Scientist: The target is a FeoA family protein from Vibrionaceae: MFGFFKKNKEKHSQQDQQKTLFGAALHTEHKIKQIRQEDQEMAYFLNTLGCFEGEPVTIVSVLSDTYVISVKDARYSIDSDLAKTVVLY

The starting nanobody, numbered sequentially, is: QVQLQESGGGLVQAGGSLRVSCAASGRDSDRATIAWFRQAPGKEREFLAAMNKGGGKAYGDSVRGRFTISRDYAKNSVDLQLDGLRPEDTAVYYCAAFSSTREGGVLVYNDYWGQGTQVTVSS

This is the structural model for those sequences.
């Protein structure tokens, strides 16, 4: 058995390949990995709604720019800019 | 550091509309996330809507489609337009600011609340 070192094929990317609620599968339970901290005040606010690392989140519907999500058995409508801040596992 | 003043509450008939305004001032008020809540007697405070500094918005499910949050640059306020009002919307409406500061290299979060404005919807 030979180890294969593939490190030299990795691409360096400024775009993190992080999955977010934006464009994520509907009706599937996702797990929140983190909230992006570029807007610390909004991230804090989302935490007060129950959006913490490890919490389940489901997209109930998407219409145009609006994501209806479920967190801790409560539903919220957020726009796509906010959906992009919710990073998933 | 953030000071909030609500206005625009009052008495309105069912089916009517009302606009409540939240004037925010003080240090770091322009970076805060501004949110609207309400509380009816004997009930827990309920989240209605929030807006971040970049204009991103969130709404509670109970008011989705009826209430609209917006920023009024002329008044330097974050407003909540209340449409299709029902008697069960009767409550004190509160503005809140969610802000942060850095103290000794540690991020500290602070919540600021207005005193509320009464909205009463008659049948």
């Amino acid at each position: 058995m030979f180890g294969f070192f593939k490190k030299n094929k990795e691409k360096h990317s400024q775009q993190d390949q992080q999955k977010t609620l934006f464009g994520a599968a509907l009706h599937t339970e996702h797990k929140i990995k983190q909230i992006r901290q570029e807007d610390q005040e909004m991230a804090y606010f989302l935490n007060t709604l129950g959006c913490f690392e490890g919490e389940p989140v489901t997209i109930v519907s998407v219409l145009s720019d609006t994501y209806v999500i479920s967190v801790k058995d409560a539903r919220y409508s957020i726009d796509s800019d906010l959906a992009k801040t919710v990073v998933l596992y | 550091q953030v000071q909030l003043q609500e206005s625009g509450g009052g008495l309105v008939q069912a089916g009517g509309s009302l606009r409540v305004s939240c004037a925010a001032s003080g240090r770091d008020s322009d970076r805060a996330t501004i949110a609207w809540f309400r509380q009816a007697p004997g009930k827990e405070r309920e989240f209605l809507a929030a807006m971040n500094k970049g204009g991103g918005k969130a709404y509670g499910d109970s008011v989705r489609g009826r209430f609209t949050i917006s920023r009024d640059y002329a008044k330097n306020s974050v407003d909540l337009q209340l449409d299709g009002l029902r008697p069960e919307d009767t409550a004190v409406y509160y503005c809140a600011a969610f802000s942060s500061t850095r103290e000794g290299g540690v991020l500290v979060y602070n919540d600021y609340w207005g005193q509320g404005t009464q909205v009463t919807v008659s049948s």

All structures and binding outcomes here are computed, not measured.

What does Y109V in the binder's CDR3 do?

Colleague: The predicted ranking hardly moves, so Tyr109 stays. Valine still meets target Tyr44 and adds Gln40, while binder Asp111 loses Tyr44. The ring seems dispensable.

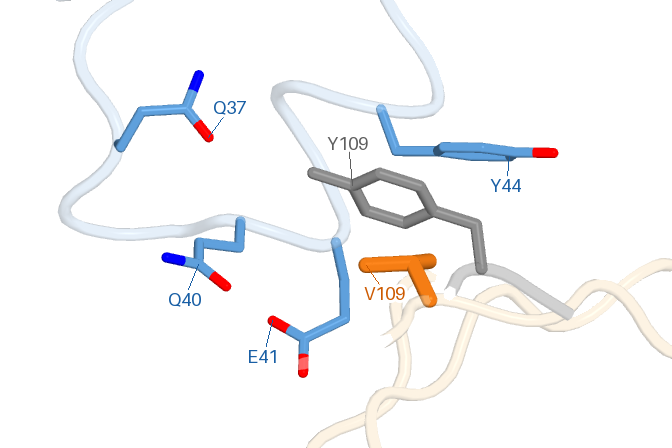
Y109V near target Gln40 and Tyr44, with the old side chain gray, the new one orange and target residues blue. These views use one predicted model apiece and draw its polar contacts as dashes; the discussion ignores those that don't recur across predictions.

Scientist: And A35F, in CDR1?

Colleague: It comes out far behind in the prediction and is dropped. Ala35 sits against target Phe45, and with phenylalanine no reliable complex emerges. There is probably no room for another ring.

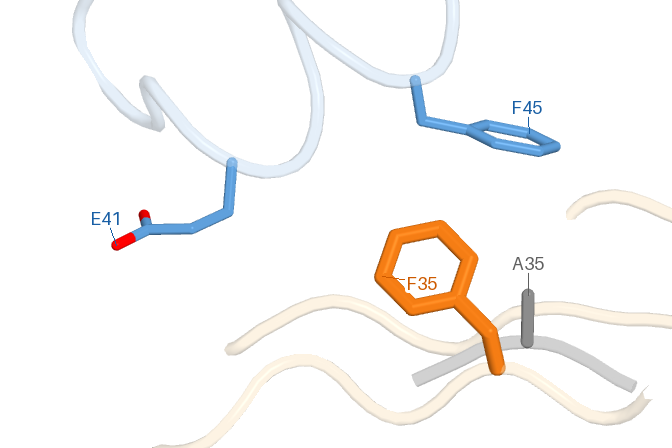
A35F beside target Glu41 and Phe45.

Scientist: What about F98V, in CDR3?

Colleague: That is expected to be a much weaker binder, so Phe98 stays. Its ring lies against target Tyr44 and Phe45, whereas valine touches Glu41 and Tyr44. Losing reach to Phe45 plausibly leaves that hydrophobic surface poorly covered.

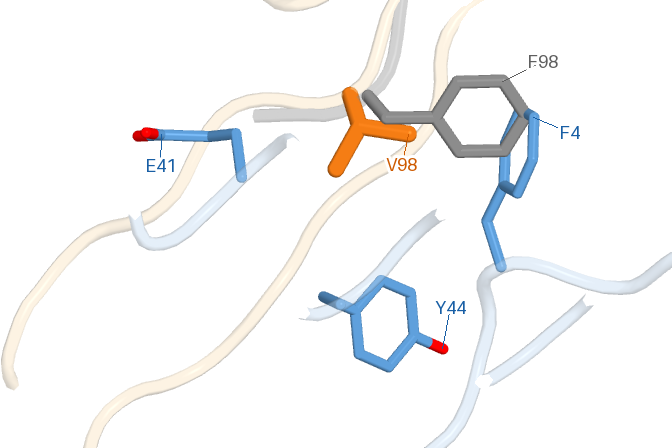
F98V near target Glu41 and Tyr44, with the old binder laid onto the new pose.

Scientist: How does G54R in CDR2 fare?

Colleague: It ranks better and becomes the best design so far. Neither glycine nor arginine makes lasting contact with the target here, so contacts don't explain the gain. Positive charge may suit the target's acidic surface.

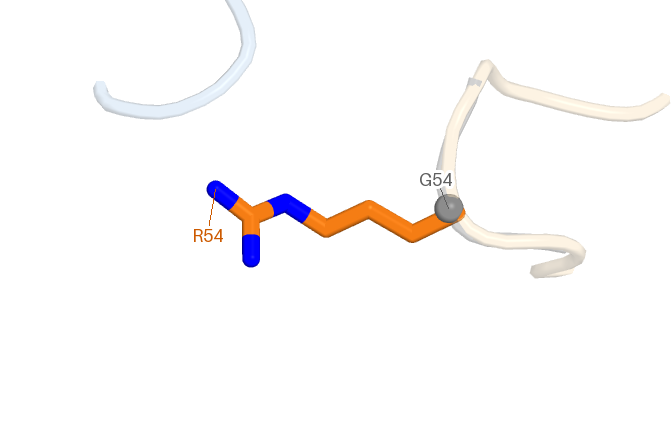
G54R, with no target residue close enough to draw.

Scientist: The next step combines T33F, G55S and L107G, one in each CDR.

Colleague: The modelled interaction gets much weaker, and all three are discarded. Phe33 keeps threonine's contacts with target Glu41, Met42 and Phe45, but lacks the hydroxyl to hydrogen-bond with Met42's backbone. Ser55 gains a hydrogen bond to target Asp81, and Gly107 gives up target Gln40. No single replacement can be blamed.

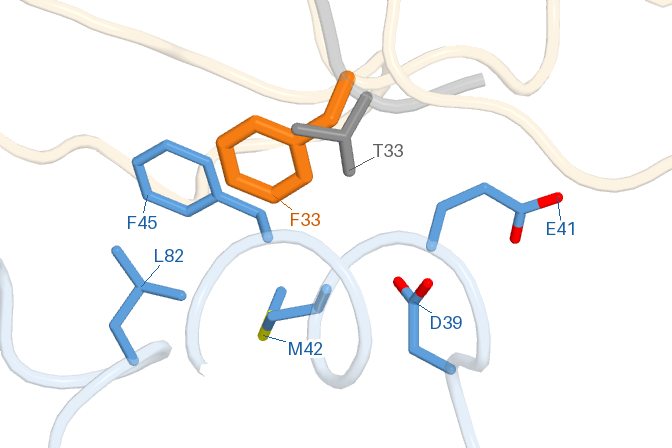
T33F among target Asp39, Glu41, Met42 and Phe45.

Scientist: What happens with S99I, in CDR3?

Colleague: It ranks worse, so Ser99 remains. Both side chains only graze target Glu41, giving isoleucine little to bury itself against. Binder Arg31 gains a salt bridge to Glu41 and Asp111 loses target Tyr44, but the contacts offer no clear cause.

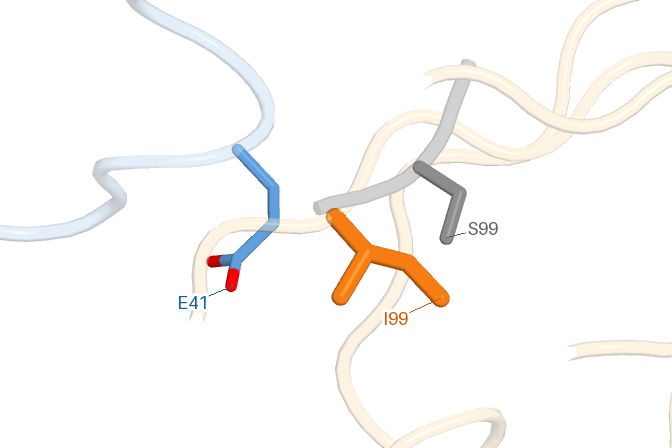
S99I near target Glu41.

Scientist: And A50I, in CDR2?

Colleague: It is predicted to diminish binding sharply, so Ala50 stays. Alanine touches target Phe45, and isoleucine reaches Met42 as well. However, binder Thr33 loses target Glu41 and Met42, including its hydrogen bond. The extra bulk seems to displace a well-fitted neighbor.

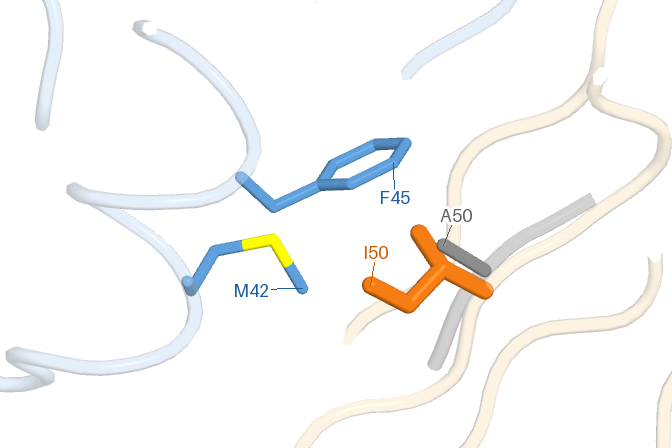
A50I beside target Met42 and Phe45.

Scientist: What does N52S do in that loop?

Colleague: It comes out ahead in the prediction and is carried forward. Like asparagine, serine hydrogen-bonds to target Asp39 and rests against Met42. Binder Lys53 now forms a salt bridge with target Glu41, so the shorter side chain may let the loop settle closer.

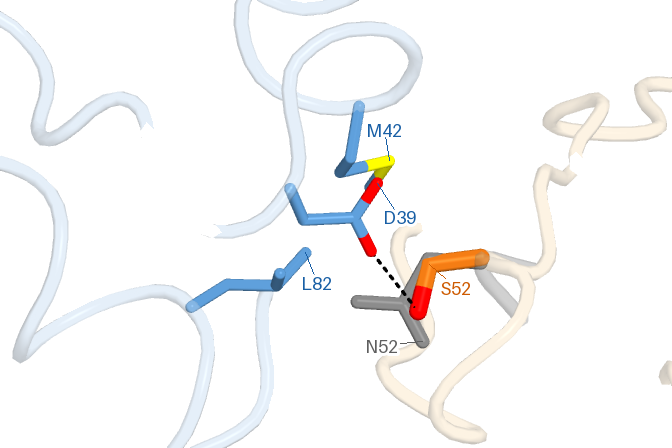
N52S near target Asp39, Met42 and Leu82.

Scientist: How about R31T in CDR1, with G56R and A58V in CDR2?

Colleague: Together they are predicted to boost binding, and all three join the best design so far. Position 31 only brushes target Glu41, before and after. Gly56 and Ala58 made just glancing contacts. Now Arg56 forms a salt bridge with target Asp39, hydrogen-bonds to Asp81's backbone and lies along Asp81, Leu82 and Thr85. Val58 nestles among target Met42, Phe45, Tyr76, Ile78 and Leu82, and binder Phe37 also reaches Phe45. Charge pairing and hydrophobic filling could both help, but their shares can't be separated.

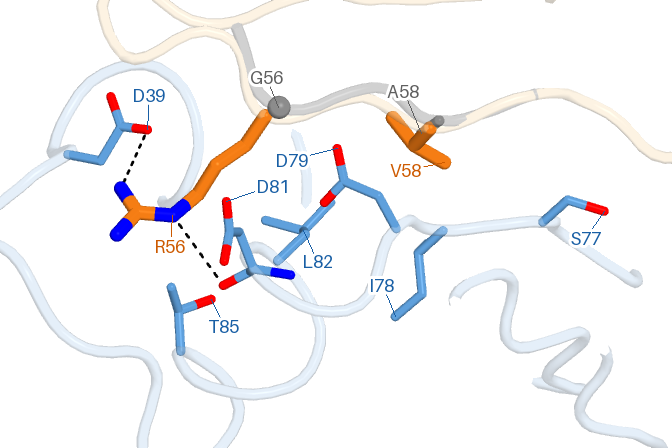
G56R and A58V near target Asp39, Ile78, Asp81, Leu82 and Thr85.

Scientist: What about F98W?

Colleague: The modelled interaction is about as strong, and Phe98 is retained. Tryptophan covers the same target Tyr44 and Phe45, although binder Leu107 and Asp111 lose their contacts. Given the valine result, a large aromatic side chain appears to be what matters.

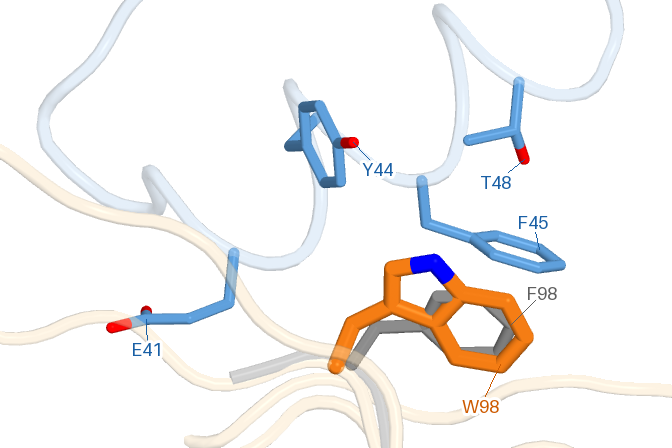
F98W beside target Tyr44 and Phe45.

Scientist: And S52N, restoring the original residue?

Colleague: It ranks far worse, so serine stays. Asparagine keeps the hydrogen bond to target Asp39 and the Met42 contact, but also presses against Asp39. Binder Arg54, by now touching Asp39, loses it, and Arg56 shifts its salt bridge from Asp39 to Asp81. Binder Phe37 loses target Phe45 too. Asparagine probably crowds the loop, consistent with serine's earlier advantage.

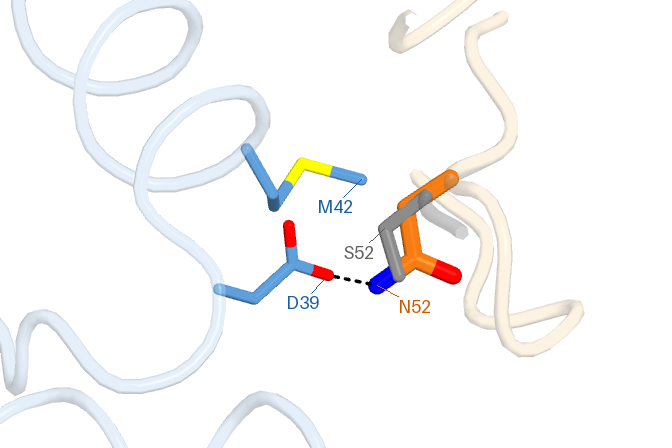
S52N beside target Asp39 and Met42.

Scientist: What does L107F do, in CDR3?

Colleague: It comes out level in the prediction and isn't adopted. Either side chain rests against target Gln40, a polar partner that probably offers a ring nothing extra.

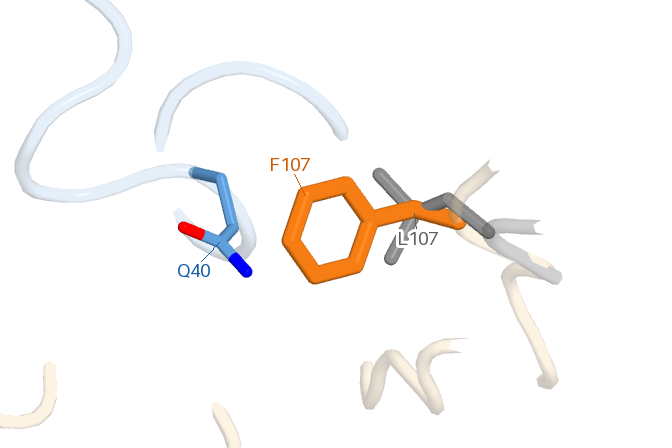
L107F beside target Gln40.

Scientist: And D111E, further along the loop?

Colleague: Predicted binding is essentially unchanged, so Asp111 remains. Glutamate preserves the hydrogen bond to target Tyr44 but loses the close packing against it, which apparently matters little.

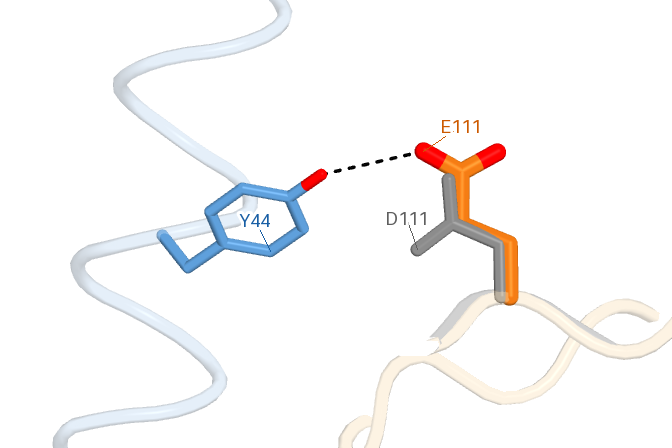
D111E beside target Tyr44.

Scientist: How does T31G fare?

Colleague: It ranks about the same, and Thr31 stays. Both residues only skim target Glu41, suggesting that this side chain contributes little.

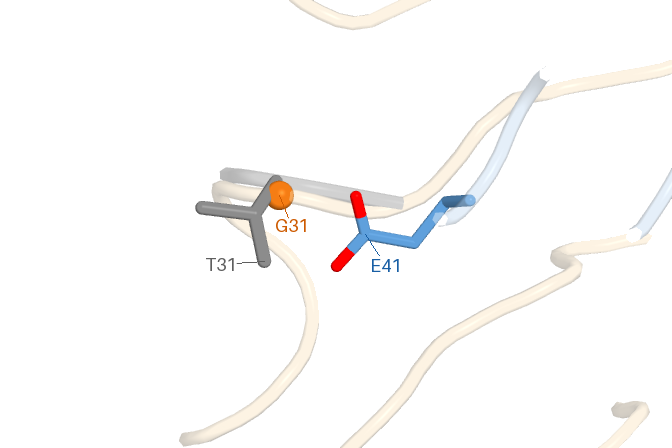
T31G near target Glu41.

Scientist: What about K57H, in CDR2?

Colleague: It is expected to bind about equally well, so Lys57 is kept. Histidine trades lysine's salt bridge with target Asp79 for a hydrogen bond and close contact. The hydrogen bonds from the binder's backbone to Asp79 survive, and may matter more than the charge.

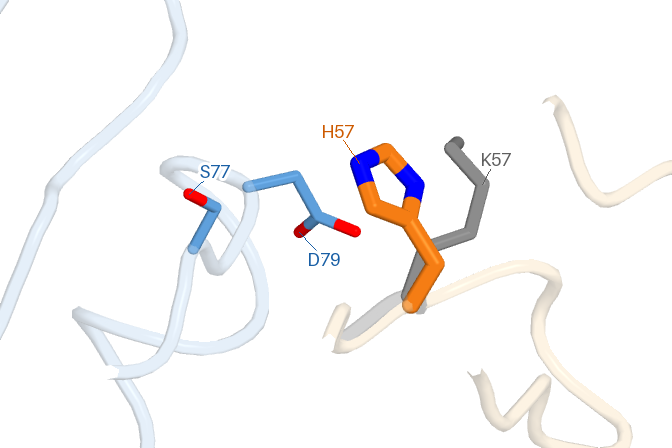
K57H near target Ser77 and Asp79.

Scientist: And T33S, in CDR1?

Colleague: The modelled interaction gets far weaker, so Thr33 stays. Serine keeps only target Glu41, losing Met42, Phe45 and the hydrogen bond to Met42's backbone. Threonine's methyl group probably both fills space and holds the hydroxyl in position.

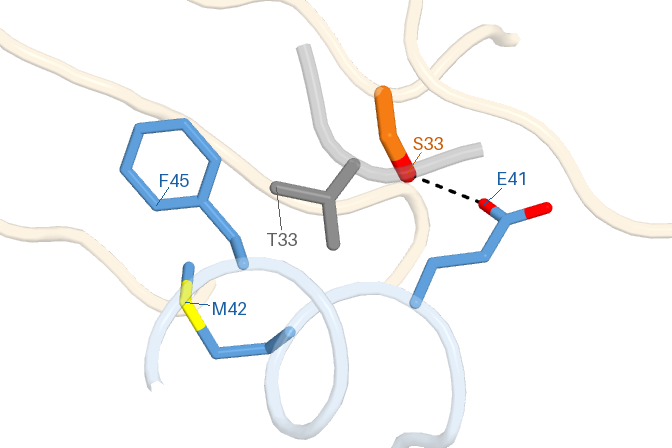
T33S beside target Glu41, Met42 and Phe45.

Scientist: What does A35Y do?

Colleague: It comes out far behind in the prediction and is set aside. Alanine fits against target Phe45, while tyrosine, like phenylalanine, yields no dependable binding pose. Crowding is again the likely reason.

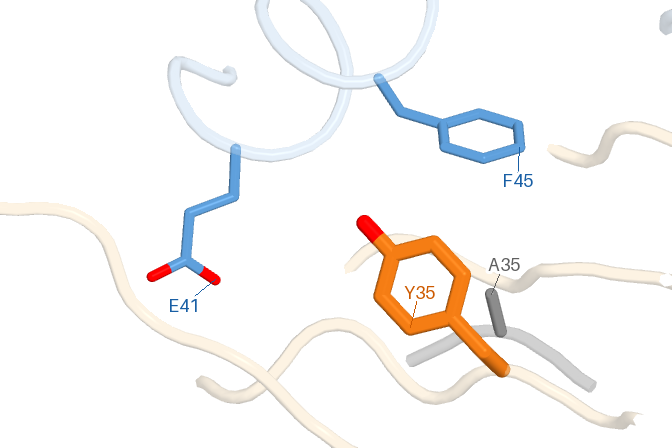
A35Y beside target Glu41 and Phe45.

Scientist: Which design is best overall?

Colleague: The one carrying R31T, N52S, G54R, G56R and A58V. It ranks far better than the start, and its modelled interface is confident: QVQLQESGGGLVQAGGSLRVSCAASGRDSDTATIAWFRQAPGKEREFLAAMSKRGRKVYGDSVRGRFTISRDYAKNSVDLQLDGLRPEDTAVYYCAAFSSTREGGVLVYNDYWGQGTQVTVSS

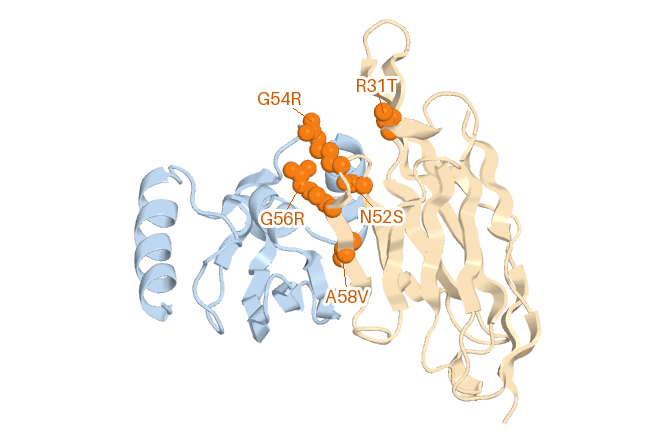
The final complex, target pale blue and binder pale orange, with side chains that differ from the start as orange spheres.

Scientist: So what does this target want from a binder?

Colleague: The predictions favor a snug fit around target Met42 and Phe45. On the binder, that means threonine at 33, small residues at 35 and 50, and a large aromatic at 98 spanning target Tyr44 and Phe45. Framework Phe37 and Phe47, along with Val58, complete the hydrophobic cover.

They also favor a positively charged CDR2 facing target Asp39 and Glu41, with compact Ser52 among Lys53, Arg54 and Arg56, though Arg56 and Val58 are supported only as part of a combination. Binder residues 57, 59 and 61 pair backbone to backbone with target Asp79, Ser77 and Arg75.

Binder positions 31, 57, 107, 109 and 111 tolerate the single replacements tried. The predictions disfavor rings at 35, isoleucine at 50 or 99, asparagine at 52, and shrinking Thr33 or Phe98.